The target was a bacterial protein annotated as a secondary thiamine-phosphate synthase enzyme. Its binding site ran across several beta strands and out to nearby loops and the end of the chain.

Target sequence: MEIKVKTTKHDEILDITDKIAELIKNEETEEGMCFVFVKHTTCAVTTSEYTNDVKQDFLDFLRKITPQINFRHDQKHSPDHLLSSLIGPSLSIPIKDGALDLGTWQRVFLVELSGPKERTISVTIIDE

Starting minibinder, 66 residues: GPSLERLRRSPRVTLYLFRLPDRTVYVVLVRDADGYAQYVEEFAEAQRAEAEALGDELIAADRANQ

Computed backbone of the complex, before any changes:
Amino acid sequence: MEIKVKTTKHDEILDITDKIAELIKNEETEEGMCFVFVKHTTCAVTTSEYTNDVKQDFLDFLRKITPQINFRHDQKHSPDHLLSSLIGPSLSIPIKDGALDLGTWQRVFLVELSGPKERTISVTIIDE
Amino acid sequence: GPSLERLRRSPRVTLYLFRLPDRTVYVVLVRDADGYAQYVEEFAEAQRAEAEALGDELIAADRANQ
Repeated sequence: MEIKVKTTKHDEILDITDKIAELIKNEETEEGMCFVFVKHTTCAVTTSEYTNDVKQDFLDFLRKITPQINFRHDQKHSPDHLLSSLIGPSLSIPIKDGALDLGTWQRVFLVELSGPKERTISVTIIDE
Repeated sequence: GPSLERLRRSPRVTLYLFRLPDRTVYVVLVRDADGYAQYVEEFAEAQRAEAEALGDELIAADRANQ
């Protein structure tokens, strides 16, 4: 299954939790595993605890930890690729009682690092 | 199609093999007494030995607490 989203900024975080939860509801999976994967090298997926203001703080943090060095691969886009690789392209989330087994405040984020772009998110749901 | 196999298990710990459409992964899952996840780690197919080592360690610890 695939989720398609359009990002509108160079750096952007989208909460995709409810989109995934709707897929689980439609599959009628009560117990199992949800695998989330992005096939892109300049965006990532992760989980984080957040309020609405935390998204911008997270993006600001990522750019502050990026060193100002001469990148050998692609001077303009190397930080975007490296940050994406550091965060990671995949998640494994258990399904319990028909829902993503997340912590109370935990959400699933798509982290855009080279937008605006259309991004495809692969979601695989396996019944236990 | 996508599938799972439970390779090793104890009351709270399971080592899975998942076959996804484009990759195979191993997962170590630890559950609390109510069945909710306490720990989840995914391993790439090439990391089978690492997955089995962690799974065996956690299973042994779980069994020792029975």

The target's strands presented M33, F35, F37, S90, S92, P94, K96, T124 and I126, while D101 and E128 lay in loop regions. The binder faced them with four strands of its own. Each candidate was made from the best design so far, called the parent. All structures and effects described here were computed, and none was measured.

## Candidate 1: P2G, Y16A, A37M

In the binder's loops, P2 rested on target T124 and I126, while A37 touched P94 and hydrogen-bonded through its backbone to D101. Y16, on strand 2, hydrogen-bonded to target E128. Predicted binding deteriorated sharply after these edits. No reliable pose emerged. Losing proline's rigidity or tyrosine's ring may have hurt, but the effects could not be separated.

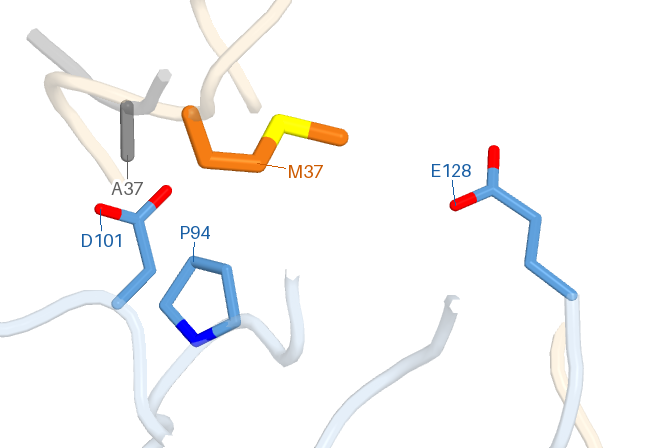
A37M overlaid on the parent's pose near target P94 and D101, with the old side chain gray, the new one orange and target residues blue. Only one of the repeated predictions is pictured each time, with dashes for its possible hydrogen bonds; the text follows the consensus of the predictions, so the two can differ.

## Candidate 2: Y36R, A37H

Binder loop residue Y36 lay against target K96 and D101, next to A37 on P94. The pair of edits was predicted to be strongly unfavorable. The binder could not be placed with confidence, though repulsion between the new arginine and target K96 was one possible cause.

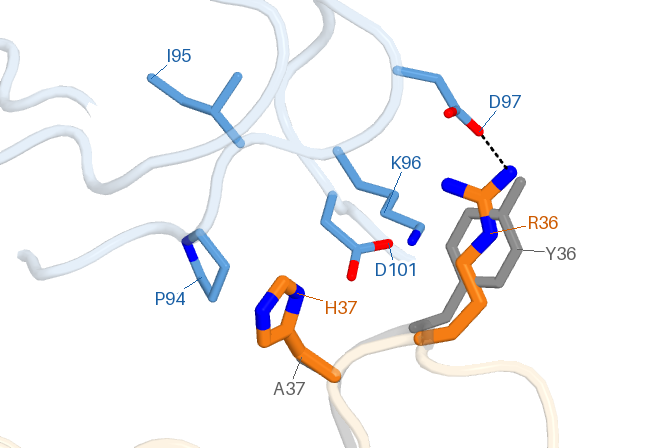
Y36R and A37H beside target P94, K96 and D101.

## Candidate 3: R19F, Y36F, A37R

The same loop positions, facing target P94, K96 and D101, changed along with strand 2's R19, which grazed I126. When these edits entered the parent, modelled binding declined. F36 kept the tyrosine's packing and R37 added hydrogen bonds to target Q106 and the D101 backbone, but binder V40 came away from P94. That lost nonpolar contact may have outweighed the new bonds, which must compete with water.

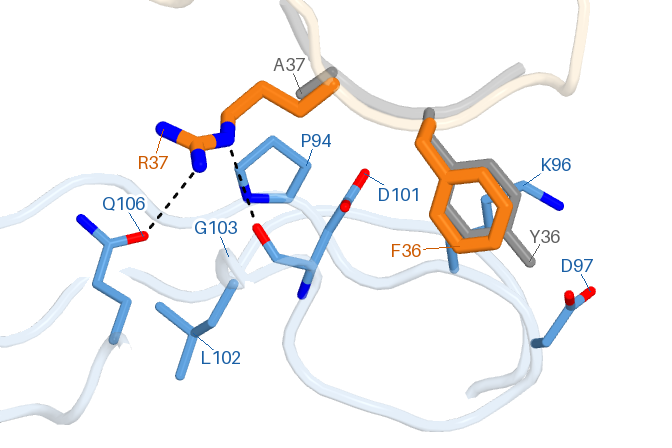
Y36F and A37R among target P94, K96, D101 and Q106.

## Candidate 4: V25D, G35D, V40M

The binder's V25 (strand 3) sat on target F35 and its V40 (strand 4) on P94, while loop residue G35 brushed K96 and D101. If tested, this candidate would be expected to finish far behind the parent. Its pose was uncertain. A likely contributor was the aspartate, since burying a charge against an aromatic ring is costly.

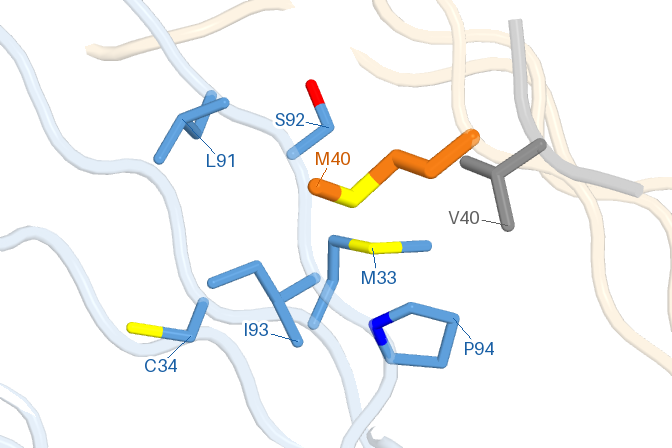
V40M overlaid on the parent's pose near target S92 and P94.

## Candidate 5: R6Y, R31P

Binder R6 (strand 1) and R31 (strand 3) each formed a salt bridge with target E128. The modelled interface was plausibly much less stable after the edits, and no dependable arrangement was found. Removing the positive charges could explain this, as could proline, which lacks the backbone hydrogen used in strand pairing.

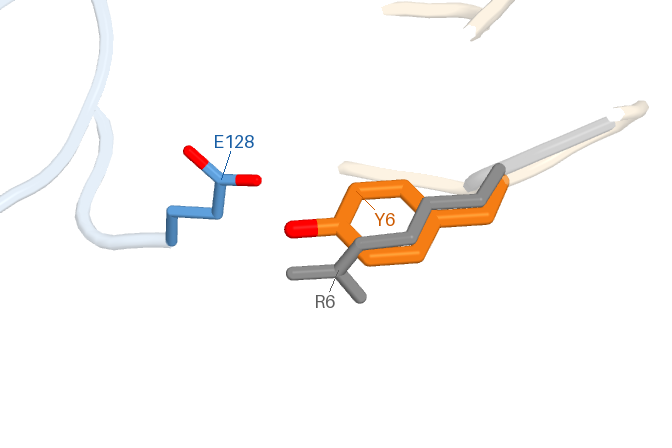
R6Y overlaid on the parent's pose beside target E128.

## Candidate 6: F18L, L20V, R23Q

On binder strand 2, F18 covered target M33, F35 and I126, and L20 met F35 and T124. Strand 3's R23 leaned on target F37. Predicted binding improved, and this candidate became the parent.

L18 still touched M33 and F35, V20 kept its predecessor's partners, and Q23 shifted to F35. Binder L4 and Y16 now reached M33, while V27 traded F35 for S92 and A37 left P94. Smaller side chains may have let the sheets settle together differently, though no single edit could be credited.

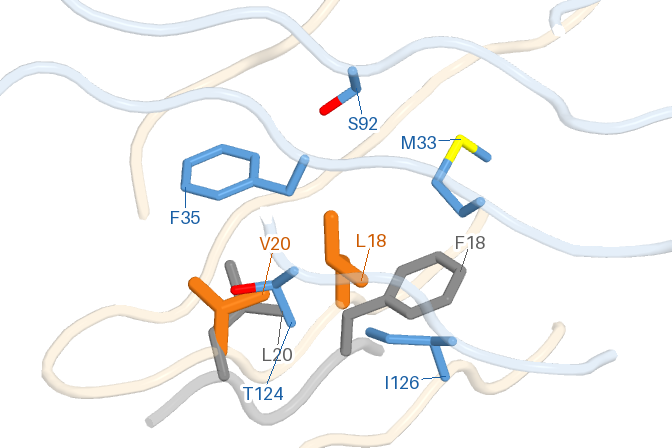
F18L and L20V against target M33, F35, T124 and I126.

## Candidate 7: G35A, V40T

Binder G35 skimmed target K96 and D101, and V40 lay against P94. The edits were computed to be highly unfavorable. A35 made no lasting contact, and T40 exchanged the P94 packing for a hydrogen bond to the target's S92 backbone. Binder Y16 and R31 also lost contacts with E128, as did Y36 with D101. A polar group was perhaps a poor substitute for valine's fit against the proline ring.

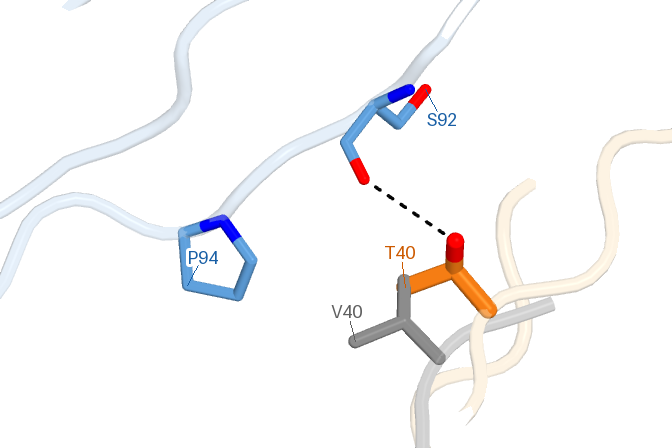
V40T beside target S92 and P94.

## Candidate 8: L4F, V20A, L29Q

Binder L4, on strand 1, nestled among target G32, M33, I126 and E128. V20 touched F35 and T124, and strand 3's L29 touched P94. With these edits in the parent, predicted binding fell steeply. There was no trustworthy pose to inspect, leaving crowding at position 4, a cavity at 20 and misplaced polarity at 29 as possible explanations.

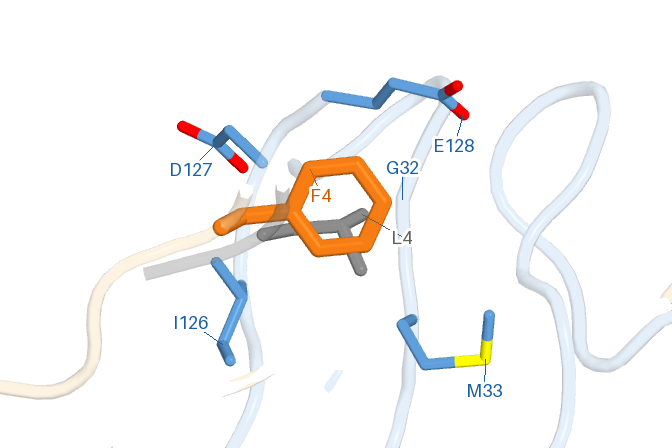
L4F overlaid on the parent's pose among target G32, M33, I126 and E128.

## Candidate 9: S3H, L4M, V27Y

Binder S3 only grazed target I126, beside L4 in its niche around M33, while V27 on strand 3 met target S92. In a test, this candidate would be expected to trail the parent badly. Its placement was unresolved, but tyrosine may have been too large for the space between the sheets.

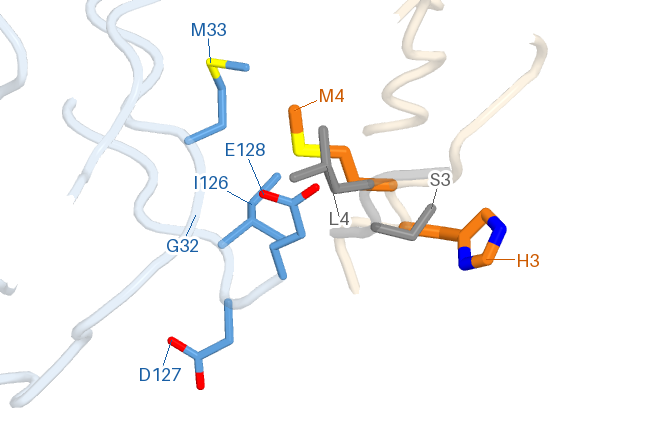
S3H and L4M overlaid on the parent's pose near target M33 and I126.

## Candidate 10: V20A, R31K, E42R

Binder V20 contacted target F35 and T124, and R31 paired with E128. E42, on strand 4, lay against target F35 and L91 and hydrogen-bonded to S90 and S92. The predicted interface looked far less stable after the edits, with no convincing pose. Arginine's side chain cannot accept hydrogen bonds as glutamate's does, which may have mattered, although V20A was again a suspect.

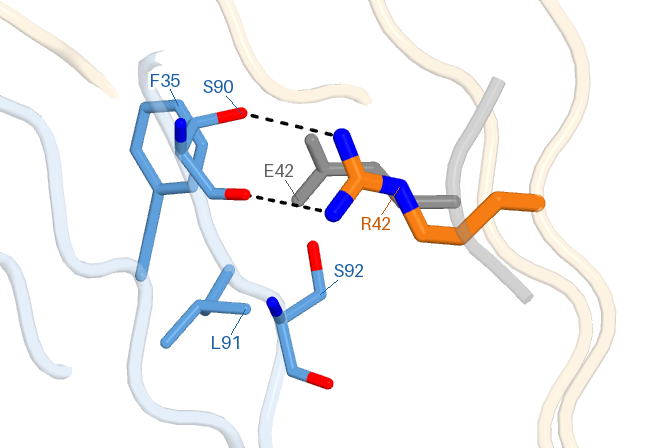
E42R near target F35, S90, L91 and S92.

## Candidate 11: P2L, L29F

The binder's P2 sat on target T124 and I126, and its L29 on P94. Computed binding deteriorated greatly, and the binder found no clear position. Both replacements were nonpolar, so added bulk or a looser backbone at position 2 seemed a likelier cause than polarity.

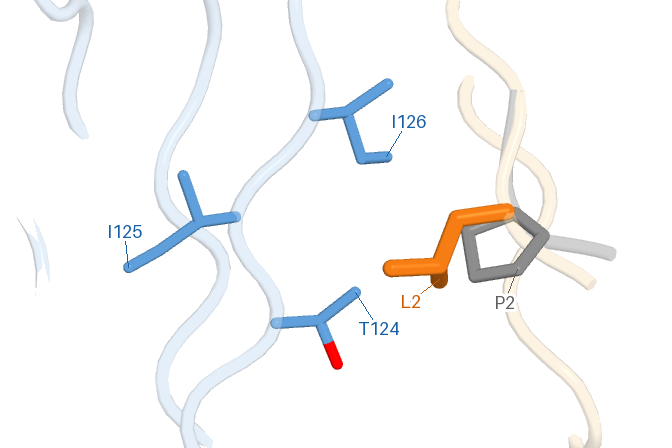
P2L overlaid on the parent's pose beside target T124 and I126.

## Candidate 12: L4F, L18E, Y36R

Binder L4 and L18 both touched target M33, with L18 also on F35, and Y36 lay along K96 and D101. The prediction for this combination was very unfavorable. No reliable contacts could be read from it. Glutamate probably suited the hydrophobic patch poorly, but L4F and Y36R had each appeared in earlier losses too.

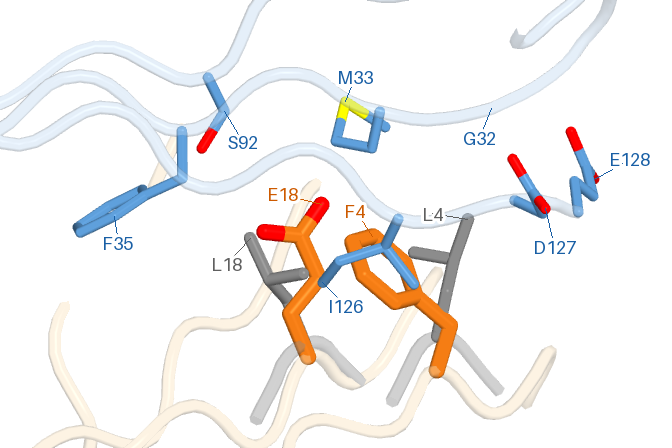
L4F and L18E overlaid on the parent's pose near target M33, F35 and I126.

## Candidate 13: Y16N, R19D, D34W

Binder Y16 pressed against target M33 and hydrogen-bonded to E128, whereas R19 and loop residue D34 merely brushed I126 and K96, respectively. When the edits were introduced, predicted binding declined. N16 and D19 held no consistent contact, and W34 stayed marginal. Binder Y36 gained a hydrogen bond to target D97, but L4 lost I126 and E128, and L18 lost F35. The tyrosine at 16 may have been supporting its neighbors' packing.

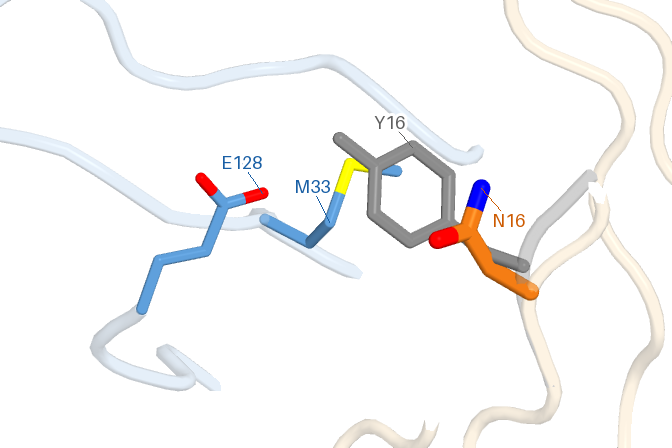
Y16N beside target M33 and E128.

## Candidate 14: L29V, E42Q

Binder L29 rested on target P94, and E42 hydrogen-bonded to S90 and S92. If tested, this candidate would be expected to come out ahead, and it became the parent.

V29 kept the P94 contact. Q42 left target F35 but retained the serine hydrogen bonds and added another to the S90 backbone. Binder V27 gained M33, while R31 lost its salt bridge and A37 its packing against D101. Glutamine's amide both donates and accepts hydrogen bonds, which may suit this strand, though its effect was not isolated from that of L29V.

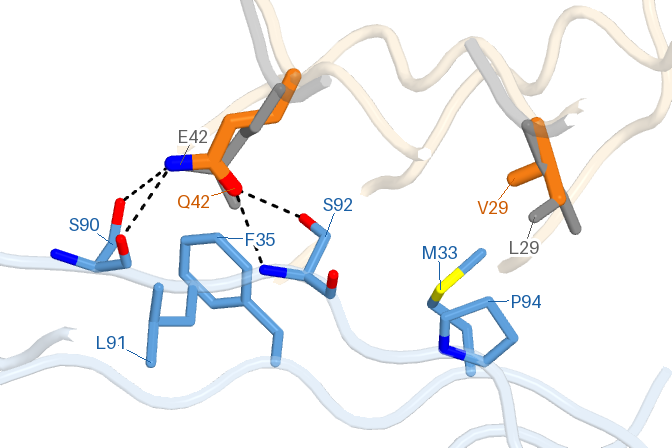
L29V and E42Q with target F35, S90, S92 and P94.

## Candidate 15: P2F, R31K, Q42L

Binder P2 lay on target T124 and I126, R31 now only skimmed P94 and E128, and Q42 bonded to S90 and S92. As modelled, the edited interface was plausibly far less stable. The pose was too uncertain to interpret, but leucine's side chain cannot form hydrogen bonds, making Q42L a reasonable suspect alongside the bulky P2F.

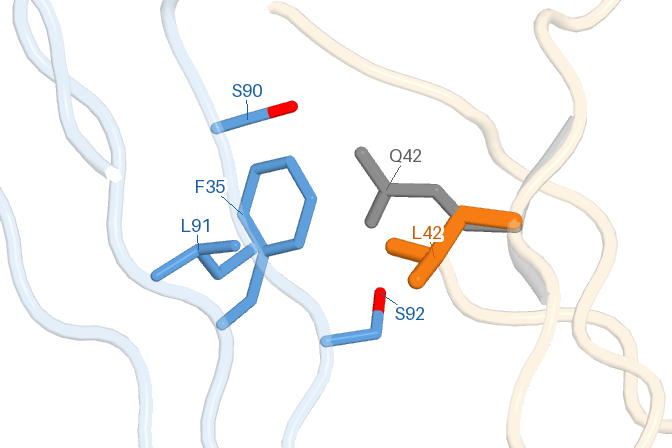
Q42L overlaid on the parent's pose near target S90, L91 and S92.

## Candidate 16: Y16S, D34W

Binder Y16 engaged target M33 and E128, while D34 lightly touched K96. Predicted binding deteriorated. S16 had no stable partner, and W34 still only grazed K96. Binder P21 picked up target T124 and Y36 bonded to D97, but L4, R6 and V27 lost packing against G32, E128 and M33, respectively. This again suggested a supporting role for the tyrosine, although D34W accompanied both Y16N and Y16S.

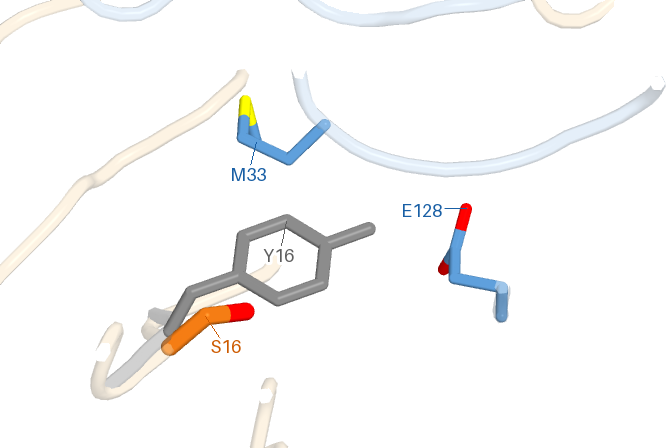
Y16S beside target M33 and E128.

## What the predictions favored

Candidate 14 was the best design overall. It carried F18L, L20V, R23Q, L29V and E42Q, and its predicted binding was far better than the starting design's, with a confidently modelled interface.

Final sequence: GPSLERLRRSPRVTLYLLRVPDQTVYVVVVRDADGYAQYVEQFAEAQRAEAEALGDELIAADRANQ

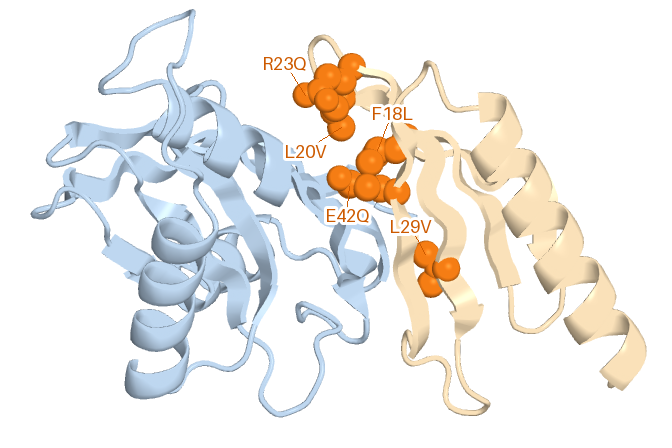
The final complex, with the target pale blue, the binder pale orange and side chains that differ from the start as orange spheres.

The predictions favored compact nonpolar side chains over the target's M33, F35 and I126 patch, supplied by binder L4, L18, V20, V25 and V27, with V29 and V40 against target P94. Binder P2 covered T124 and I126, and Q23 lay across F35 and F37.

Around this core, the favored design placed an amide, Q42, against target S90 and S92. Binder Y16 spanned M33 and E128, and R6 supplied a positive charge for E128, while the R31 salt bridge appeared dispensable. In the binder's loop, the Y36 ring met K96 and D101, and the A37 backbone bonded to D101.

The predictions disfavored candidates that put acidic residues at binder positions 18 or 25, polar ones at 29 or 40, or large rings at 2, 4, 27 or 29. The same went for shrinking Y16, cutting position 20 to alanine, enlarging A37, or placing arginine or leucine at 42. Because every candidate combined edits, these preferences for individual positions remain inferences.